Fitting a minibinder to a DUF4296 domain-containing protein

The site on this target, a DUF4296 domain-containing protein from Bacteroidota, poses a problem of mixed chemistry. Aromatic and aliphatic side chains lie among charged and polar ones, spread over helices, strands and loops, and one small binder has to accommodate them all.

The target sequence is: MNRTDKLMTKQTVIYNFRKCFKLNIILSFGLIFLMTSCFYSGKYFASYTVQNKQTDKNAKVISIDFLNQLADKNSLTKDSKFDGIDTLGFYGQPYHYFKFWFEQIDSNTIVKLDYYGVYGSRKNQPYRDLFSELNDFMKTNFIIIEQDIKEENNAKKKEK

The starting design, a helical minibinder of 82 residues, is: DQTKFFIEFLEKLSLEEALKALELYKKIMAEALEEKKKSKNEEELEKKVQKIVDKYHKEMAKKGDAEIAFMVGAQILIDVFN

In silico complex, binder last:
Amino acid sequence: MNRTDKLMTKQTVIYNFRKCFKLNIILSFGLIFLMTSCFYSGKYFASYTVQNKQTDKNAKVISIDFLNQLADKNSLTKDSKFDGIDTLGFYGQPYHYFKFWFEQIDSNTIVKLDYYGVYGSRKNQPYRDLFSELNDFMKTNFIIIEQDIKEENNAKKKEK
Amino acid sequence: DQTKFFIEFLEKLSLEEALKALELYKKIMAEALEEKKKSKNEEELEKKVQKIVDKYHKEMAKKGDAEIAFMVGAQILIDVFN
């Protein structure tokens, strides 16, 4: 059994990744200076604690319907791993992943989004409109009890 | 930090998922570095690396591991070209 592996081996996996990363950079030394591209990456997190404005519809059901339509509008592919459970996964080419999930606390529904992506040499988030439409949908259809939105960029590697 | 988001992703995974991600990273990186030895220009290399990542992504998506494949592919692109 690997119960004791969980803490120590996860740290070992991360250590091995860092070691593998360093070794691969050394092995490619002769070609590194030919590369001038800069790939930006970013994270976006949103959490909406909401109550339904209308008592005849479930906030989760309404949100799932909207999220599927939003994904289709943005040409995202649904991740079938989450079929049959209350999580939605979508991915876009080349390297964008969206995860939506729901939590219920008393009468409040919590709708959450976690996004990670790599978007080439552009500095701007390519899904800004998607995030804005989600925000508008939440404000239009629900009473917002609490909201938490966080965004990070892995940028400025070439400002030396 | 070029690896920050990927390490944060690995930390959220189970041990089995993290091992899967590491093994996939090793496989793709080895193939990408072989293409880097052969390649004469960056644009051609990018296309070849993307084909390698796409191959493994299709295999992983069939197993329900699309998120892992995308996160690994994103890190490969950063590591090979940055």

Every structure and binding effect described here is a computational prediction, not a measurement. Each mutant carries one swap in the binder and is compared with the current lead, the best design so far.

Q: What does isoleucine in place of Phe6 mean for binding to the target?

A: Reduced binding is predicted. In helix 1, Phe6 rests against target Phe17, whereas the mutant cannot be placed reliably. A smaller, branched side chain probably substitutes poorly for ring-to-ring contact.

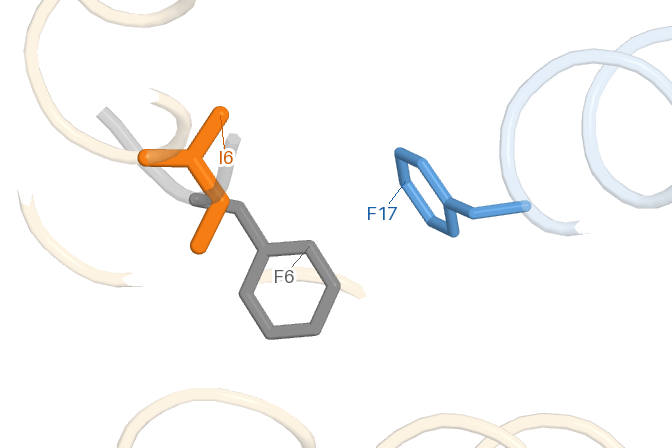
Isoleucine (orange) in place of Phe6 (gray), laid onto the earlier design's pose, with target Phe17 (blue). The close-ups each come from a single predicted structure, whose polar contacts are dashed; the text counts only contacts that most of the models share.

Q: How does histidine in place of Phe81 rate as a change to binding?

A: Harmful, by prediction. Phe81, in helix 4, lies against target Met35 and Phe39, and with histidine no dependable complex emerges. These greasy partners may suit a polar ring less well.

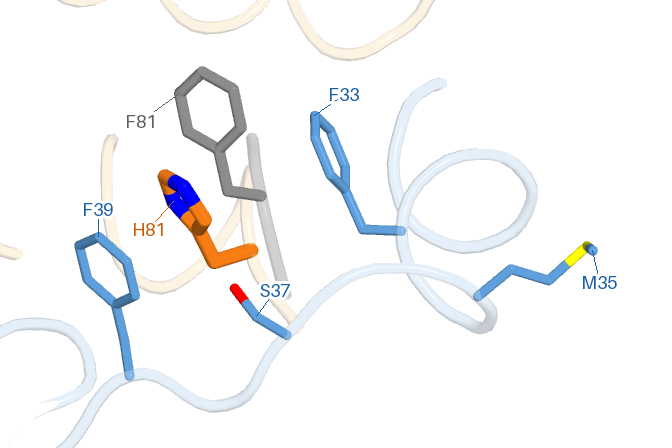
Histidine in place of Phe81, with target Phe33, Met35, Ser37 and Phe39.

Q: What happens to binding if we go with glutamine in place of Phe81?

A: It is predicted to weaken. The ring that meets target Met35 and Phe39 is gone, and the binder's placement is again uncertain, suggesting a need for nonpolar bulk here.

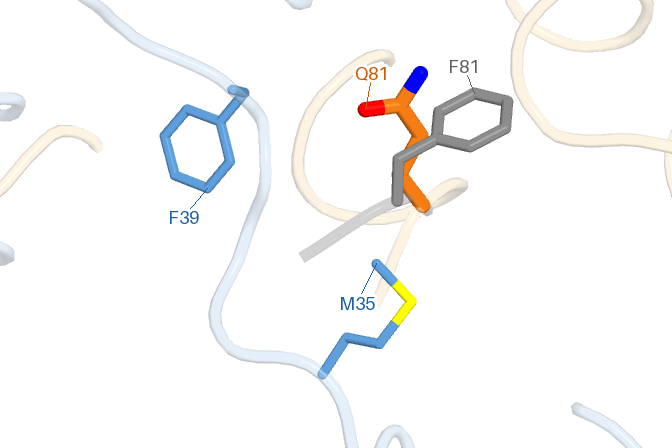
Glutamine in place of Phe81, with target Met35 and Phe39.

Q: True or false: compared with the current lead, leucine in place of Ile78 changes binding very little.

A: False; predicted binding improves. In helix 4, isoleucine contacts target Val118, while leucine also reaches target Phe39. Binder Gln2 picks up target Phe21 too. Moving the branch outward seems to fit the target's strands better, and this mutant becomes the current lead.

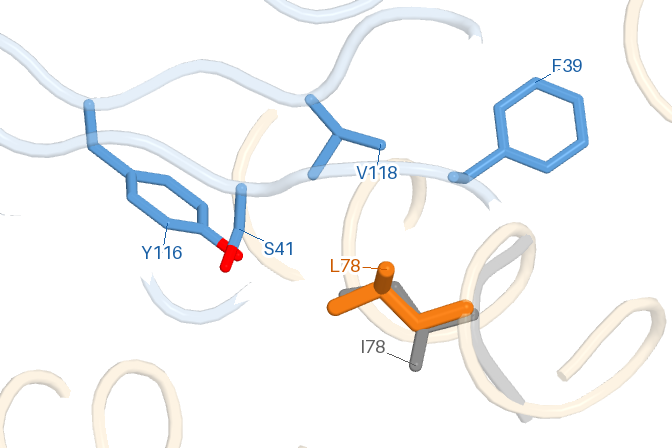
Leucine in place of Ile78, with target Phe39, Ser41, Tyr116 and Val118.

Q: Which bin fits valine in place of Ala61: stronger binder, weaker binder or no change?

A: Stronger binder, as modelled. Both side chains only graze target Tyr91 from helix 3, so the contacts do not explain the gain. The swap is carried forward alongside Leu78.

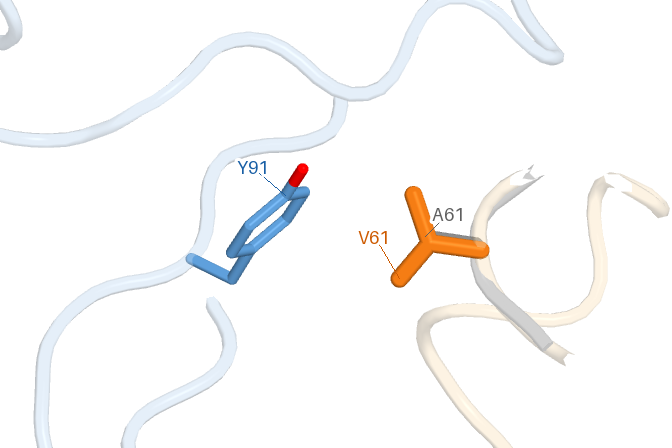
Valine in place of Ala61, with target Tyr91.

Q: Will aspartate in place of Tyr25 let the binder engage the target more strongly?

A: No, far less strongly, by prediction. Tyr25, in helix 2, covers target Phe17 and Cys20, and the mutant finds no convincing position. A short carboxylate is probably costly to bury against this nonpolar patch.

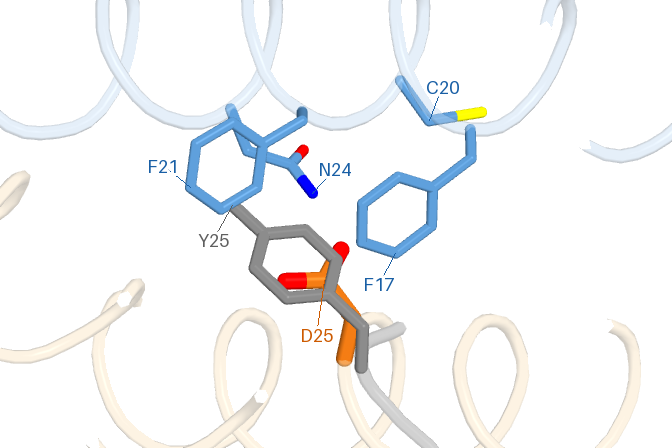
Aspartate in place of Tyr25, with target Phe17, Cys20, Phe21 and Asn24.

Q: What is the binding consequence of threonine in place of Asp79?

A: Reduced binding is expected. Threonine keeps this helix 4 position's contact with target Phe21 and adds target Ile25. Despite gains elsewhere, including a salt bridge from binder Glu17 to target Lys81, binder Gln2 leaves target Phe21 and binder Asn82 loses its hydrogen bond to the backbone of target Phe39. The losses may outweigh the gains.

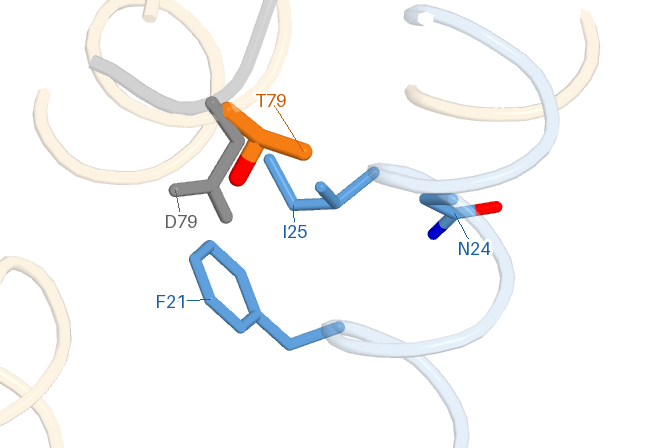
Threonine in place of Asp79, with target Phe21, Asn24 and Ile25.

Q: How does arginine in place of Glu67 rate?

A: Very harmful to predicted binding. Glu67, in helix 4, leans on target Tyr97 and forms a salt bridge with target Lys99. The mutant has no reliable placement, plausibly because reversing the charge turns attraction into repulsion.

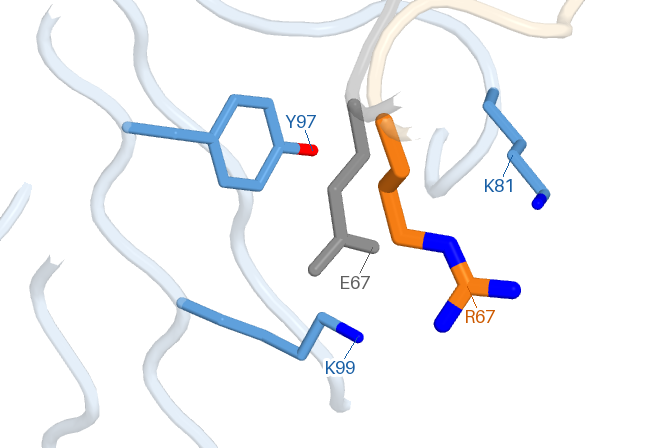
Arginine in place of Glu67, laid onto the earlier design's pose, with target Lys81, Tyr97 and Lys99.

Q: What happens to binding with threonine in place of Phe70?

A: It is predicted to improve. From helix 4, phenylalanine contacts target Tyr91 and Tyr95, whereas threonine meets target Tyr95, His96 and Tyr97. Binder Leu78 also gains target Ser41. The smaller residue may let the helix settle against the strands, and it joins the current lead.

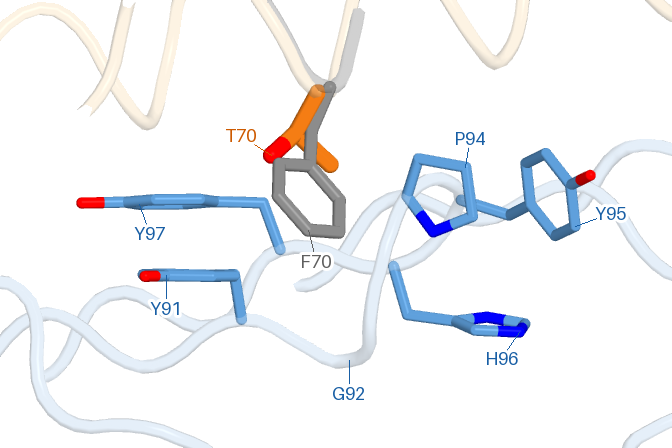
Threonine in place of Phe70, with target Tyr91, Gly92, Pro94, Tyr95, His96 and Tyr97.

Q: True or false: tryptophan in place of Gly73 changes binding very little.

A: False; modelled binding deteriorates sharply. Glycine, in helix 4, just brushes target Tyr95. Tryptophan presses against it, but binder Gln2 and Thr3 lose target Phe21 and Phe17 respectively, and binder Lys4 loses its salt bridge to target Glu152. The bulk may lever the binder out of position.

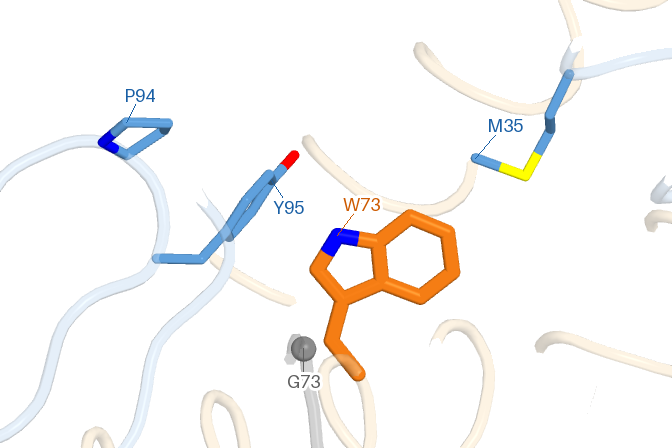
Tryptophan in place of Gly73, with target Met35, Pro94 and Tyr95.

Q: Does phenylalanine in place of Thr3 give a stronger binder, a weaker binder or no change?

A: A weaker binder, by prediction. Thr3, in helix 1, touches target Phe17 and Phe21, and the ring keeps only the latter. Binder Asp1 gains a salt bridge to target Arg18, but binder Leu10 loses its backbone hydrogen bond to target Lys10. A compact residue seems to fit better.

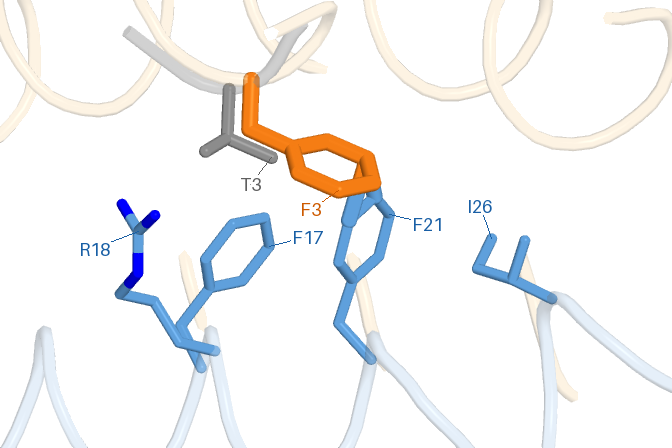
Phenylalanine in place of Thr3, with target Phe17, Arg18, Phe21 and Ile26.

Q: Will valine in place of Ala66 make the binder engage more strongly?

A: No, less strongly, as computed. Alanine, in helix 4, sits against target Tyr91. Valine keeps that contact and adds the target's Asp79, perhaps crowding a charged group with nonpolar atoms.

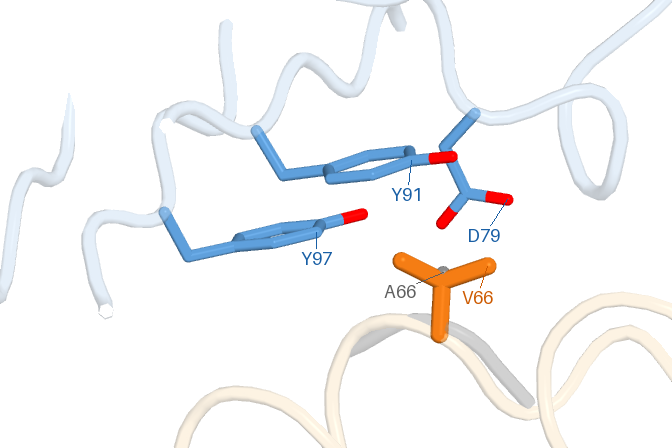
Valine in place of Ala66, with target Asp79, Tyr91 and Tyr97.

Q: What does asparagine in place of the binder's Asp79 mean for binding?

A: Reduced binding is predicted. The residue trades target Phe21 for target Asn24 and a backbone hydrogen bond to target Ser28, while binder Tyr25 gains a hydrogen bond to that same asparagine. As with threonine, losing the charge may matter, although the aspartate shows no salt bridge to the target.

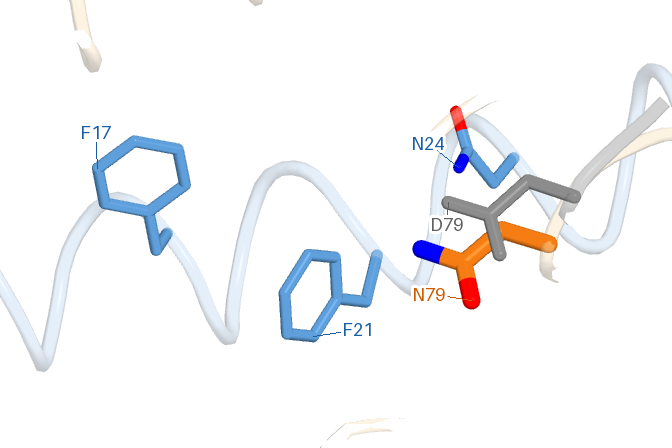
Asparagine in place of binder Asp79, with target Phe17, Phe21 and Asn24.

Q: How does glycine in place of Ala66 rate?

A: Harmful, as modelled. Contact with target Tyr91 dwindles, and binder Leu78 loses target Ser41. Since valine also fares worse, alanine's methyl group appears well sized for this spot.

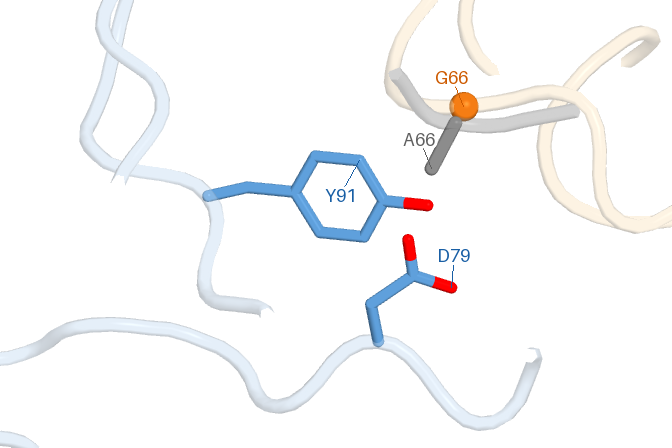
Glycine in place of Ala66, with target Asp79 and Tyr91.

Q: What happens if we go with serine in place of Leu78?

A: Predicted binding gets much weaker. Leucine nestles among target Phe39, Ser41 and Val118, while serine holds no lasting contact. Binder Gln2 and Thr3 also come away from target Phe21, suggesting that leucine anchors more than its own neighbourhood.

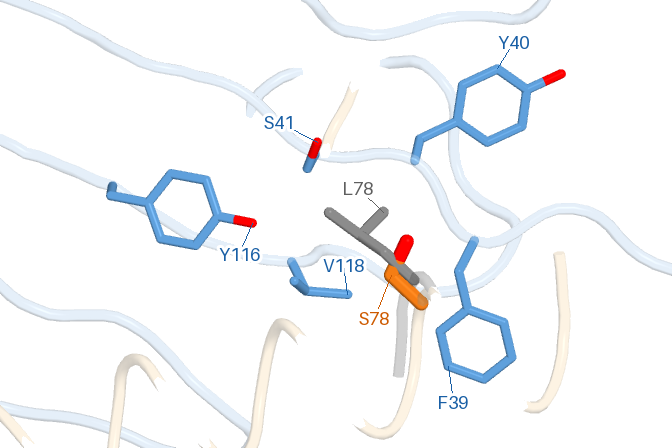
Serine in place of Leu78, with target Phe39, Tyr40, Ser41, Tyr116 and Val118.

Q: True or false: glutamate in place of Asp54 changes binding very little.

A: True, by prediction. Aspartate skims target Gln93 from helix 3, and the longer glutamate reaches target Pro94 with no evident benefit. The current lead keeps Asp54.

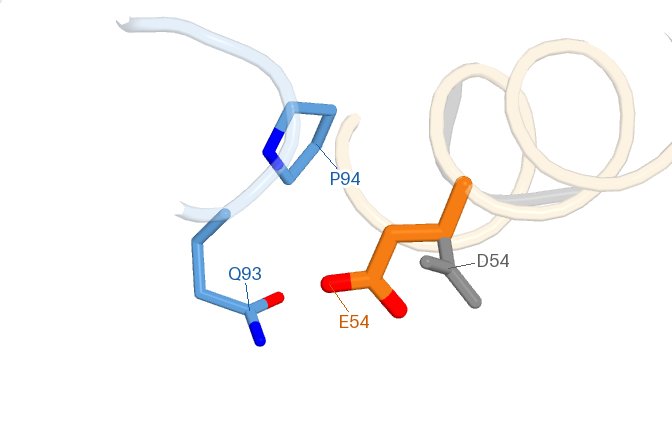
Glutamate in place of Asp54, with target Gln93 and Pro94.

Q: Where does alanine in place of Phe81 belong: stronger binder, weaker binder or no change?

A: Weaker binder, as computed. Both residues touch target Phe39, but with alanine, binder Leu10, Leu33 and Lys37 lose their links to target Lys10, Asn24 and Leu31 respectively. Together with histidine and glutamine, this suggests that both size and hydrophobicity count.

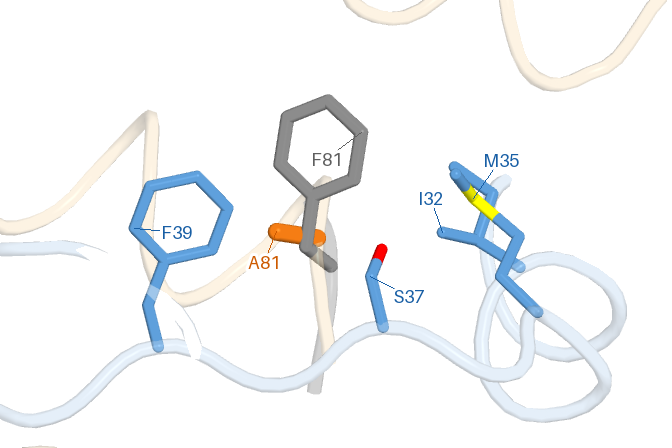
Alanine in place of Phe81, with target Ile32, Met35, Ser37 and Phe39.

Q: Will tryptophan in place of the binder's Asp79 let it engage more strongly?

A: No, far less strongly, by prediction. Contact shifts from target Phe21 to target Asn24 and Ile25. New hydrogen bonds form elsewhere, but binder Thr3 and Ile7 lose target Phe17, and binder Gln2 loses target Phe21. Besides removing the charge, the large ring may disturb how helix 1 sits.

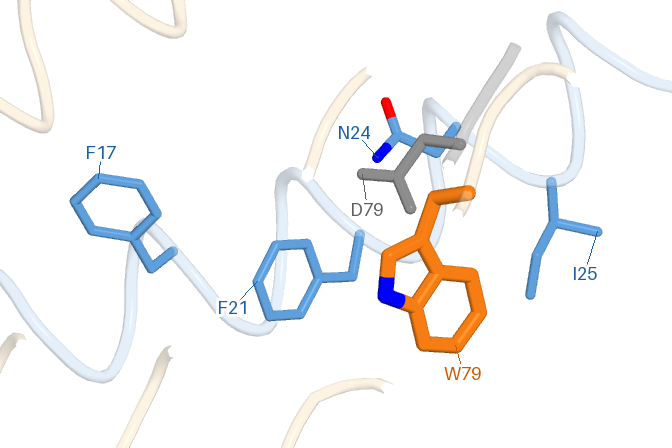
Tryptophan in place of binder Asp79, with target Phe17, Phe21, Asn24 and Ile25.

The best design overall has leucine in place of Ile78, valine in place of Ala61 and threonine in place of Phe70, and is predicted to bind far better than the start.

Its sequence is: DQTKFFIEFLEKLSLEEALKALELYKKIMAEALEEKKKSKNEEELEKKVQKIVDKYHKEMVKKGDAEIATMVGAQILLDVFN

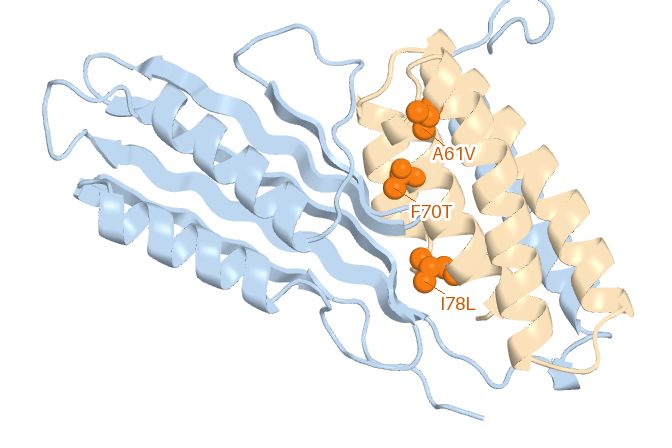
The final complex, with the target pale blue, the binder pale orange and the side chains of binder Val61, Thr70 and Leu78 as orange spheres.

Against this target, the predictions favor nonpolar side chains matched in shape to its hydrophobic patches. In the binder, that means aromatic Phe6 and Tyr25 on target Phe17, Phe81 on target Phe39, and Leu78 between target Phe39 and Val118. They also favor an acid at binder position 67, facing target Lys99, and compact binder residues where room appears limited: Thr3, Ala66, Thr70 and Gly73. Binder Val61 and Asp79 are preferred too, for reasons the contacts leave unclear.

The predictions argue against replacing the hydrophobic anchors with small or polar residues, reversing the charge at binder position 67, trimming binder Ala66 to glycine, or adding bulk at binder positions 3, 66, 73 and 79. A new local contact can cost others across the interface, so judge each swap by how the whole binder sits.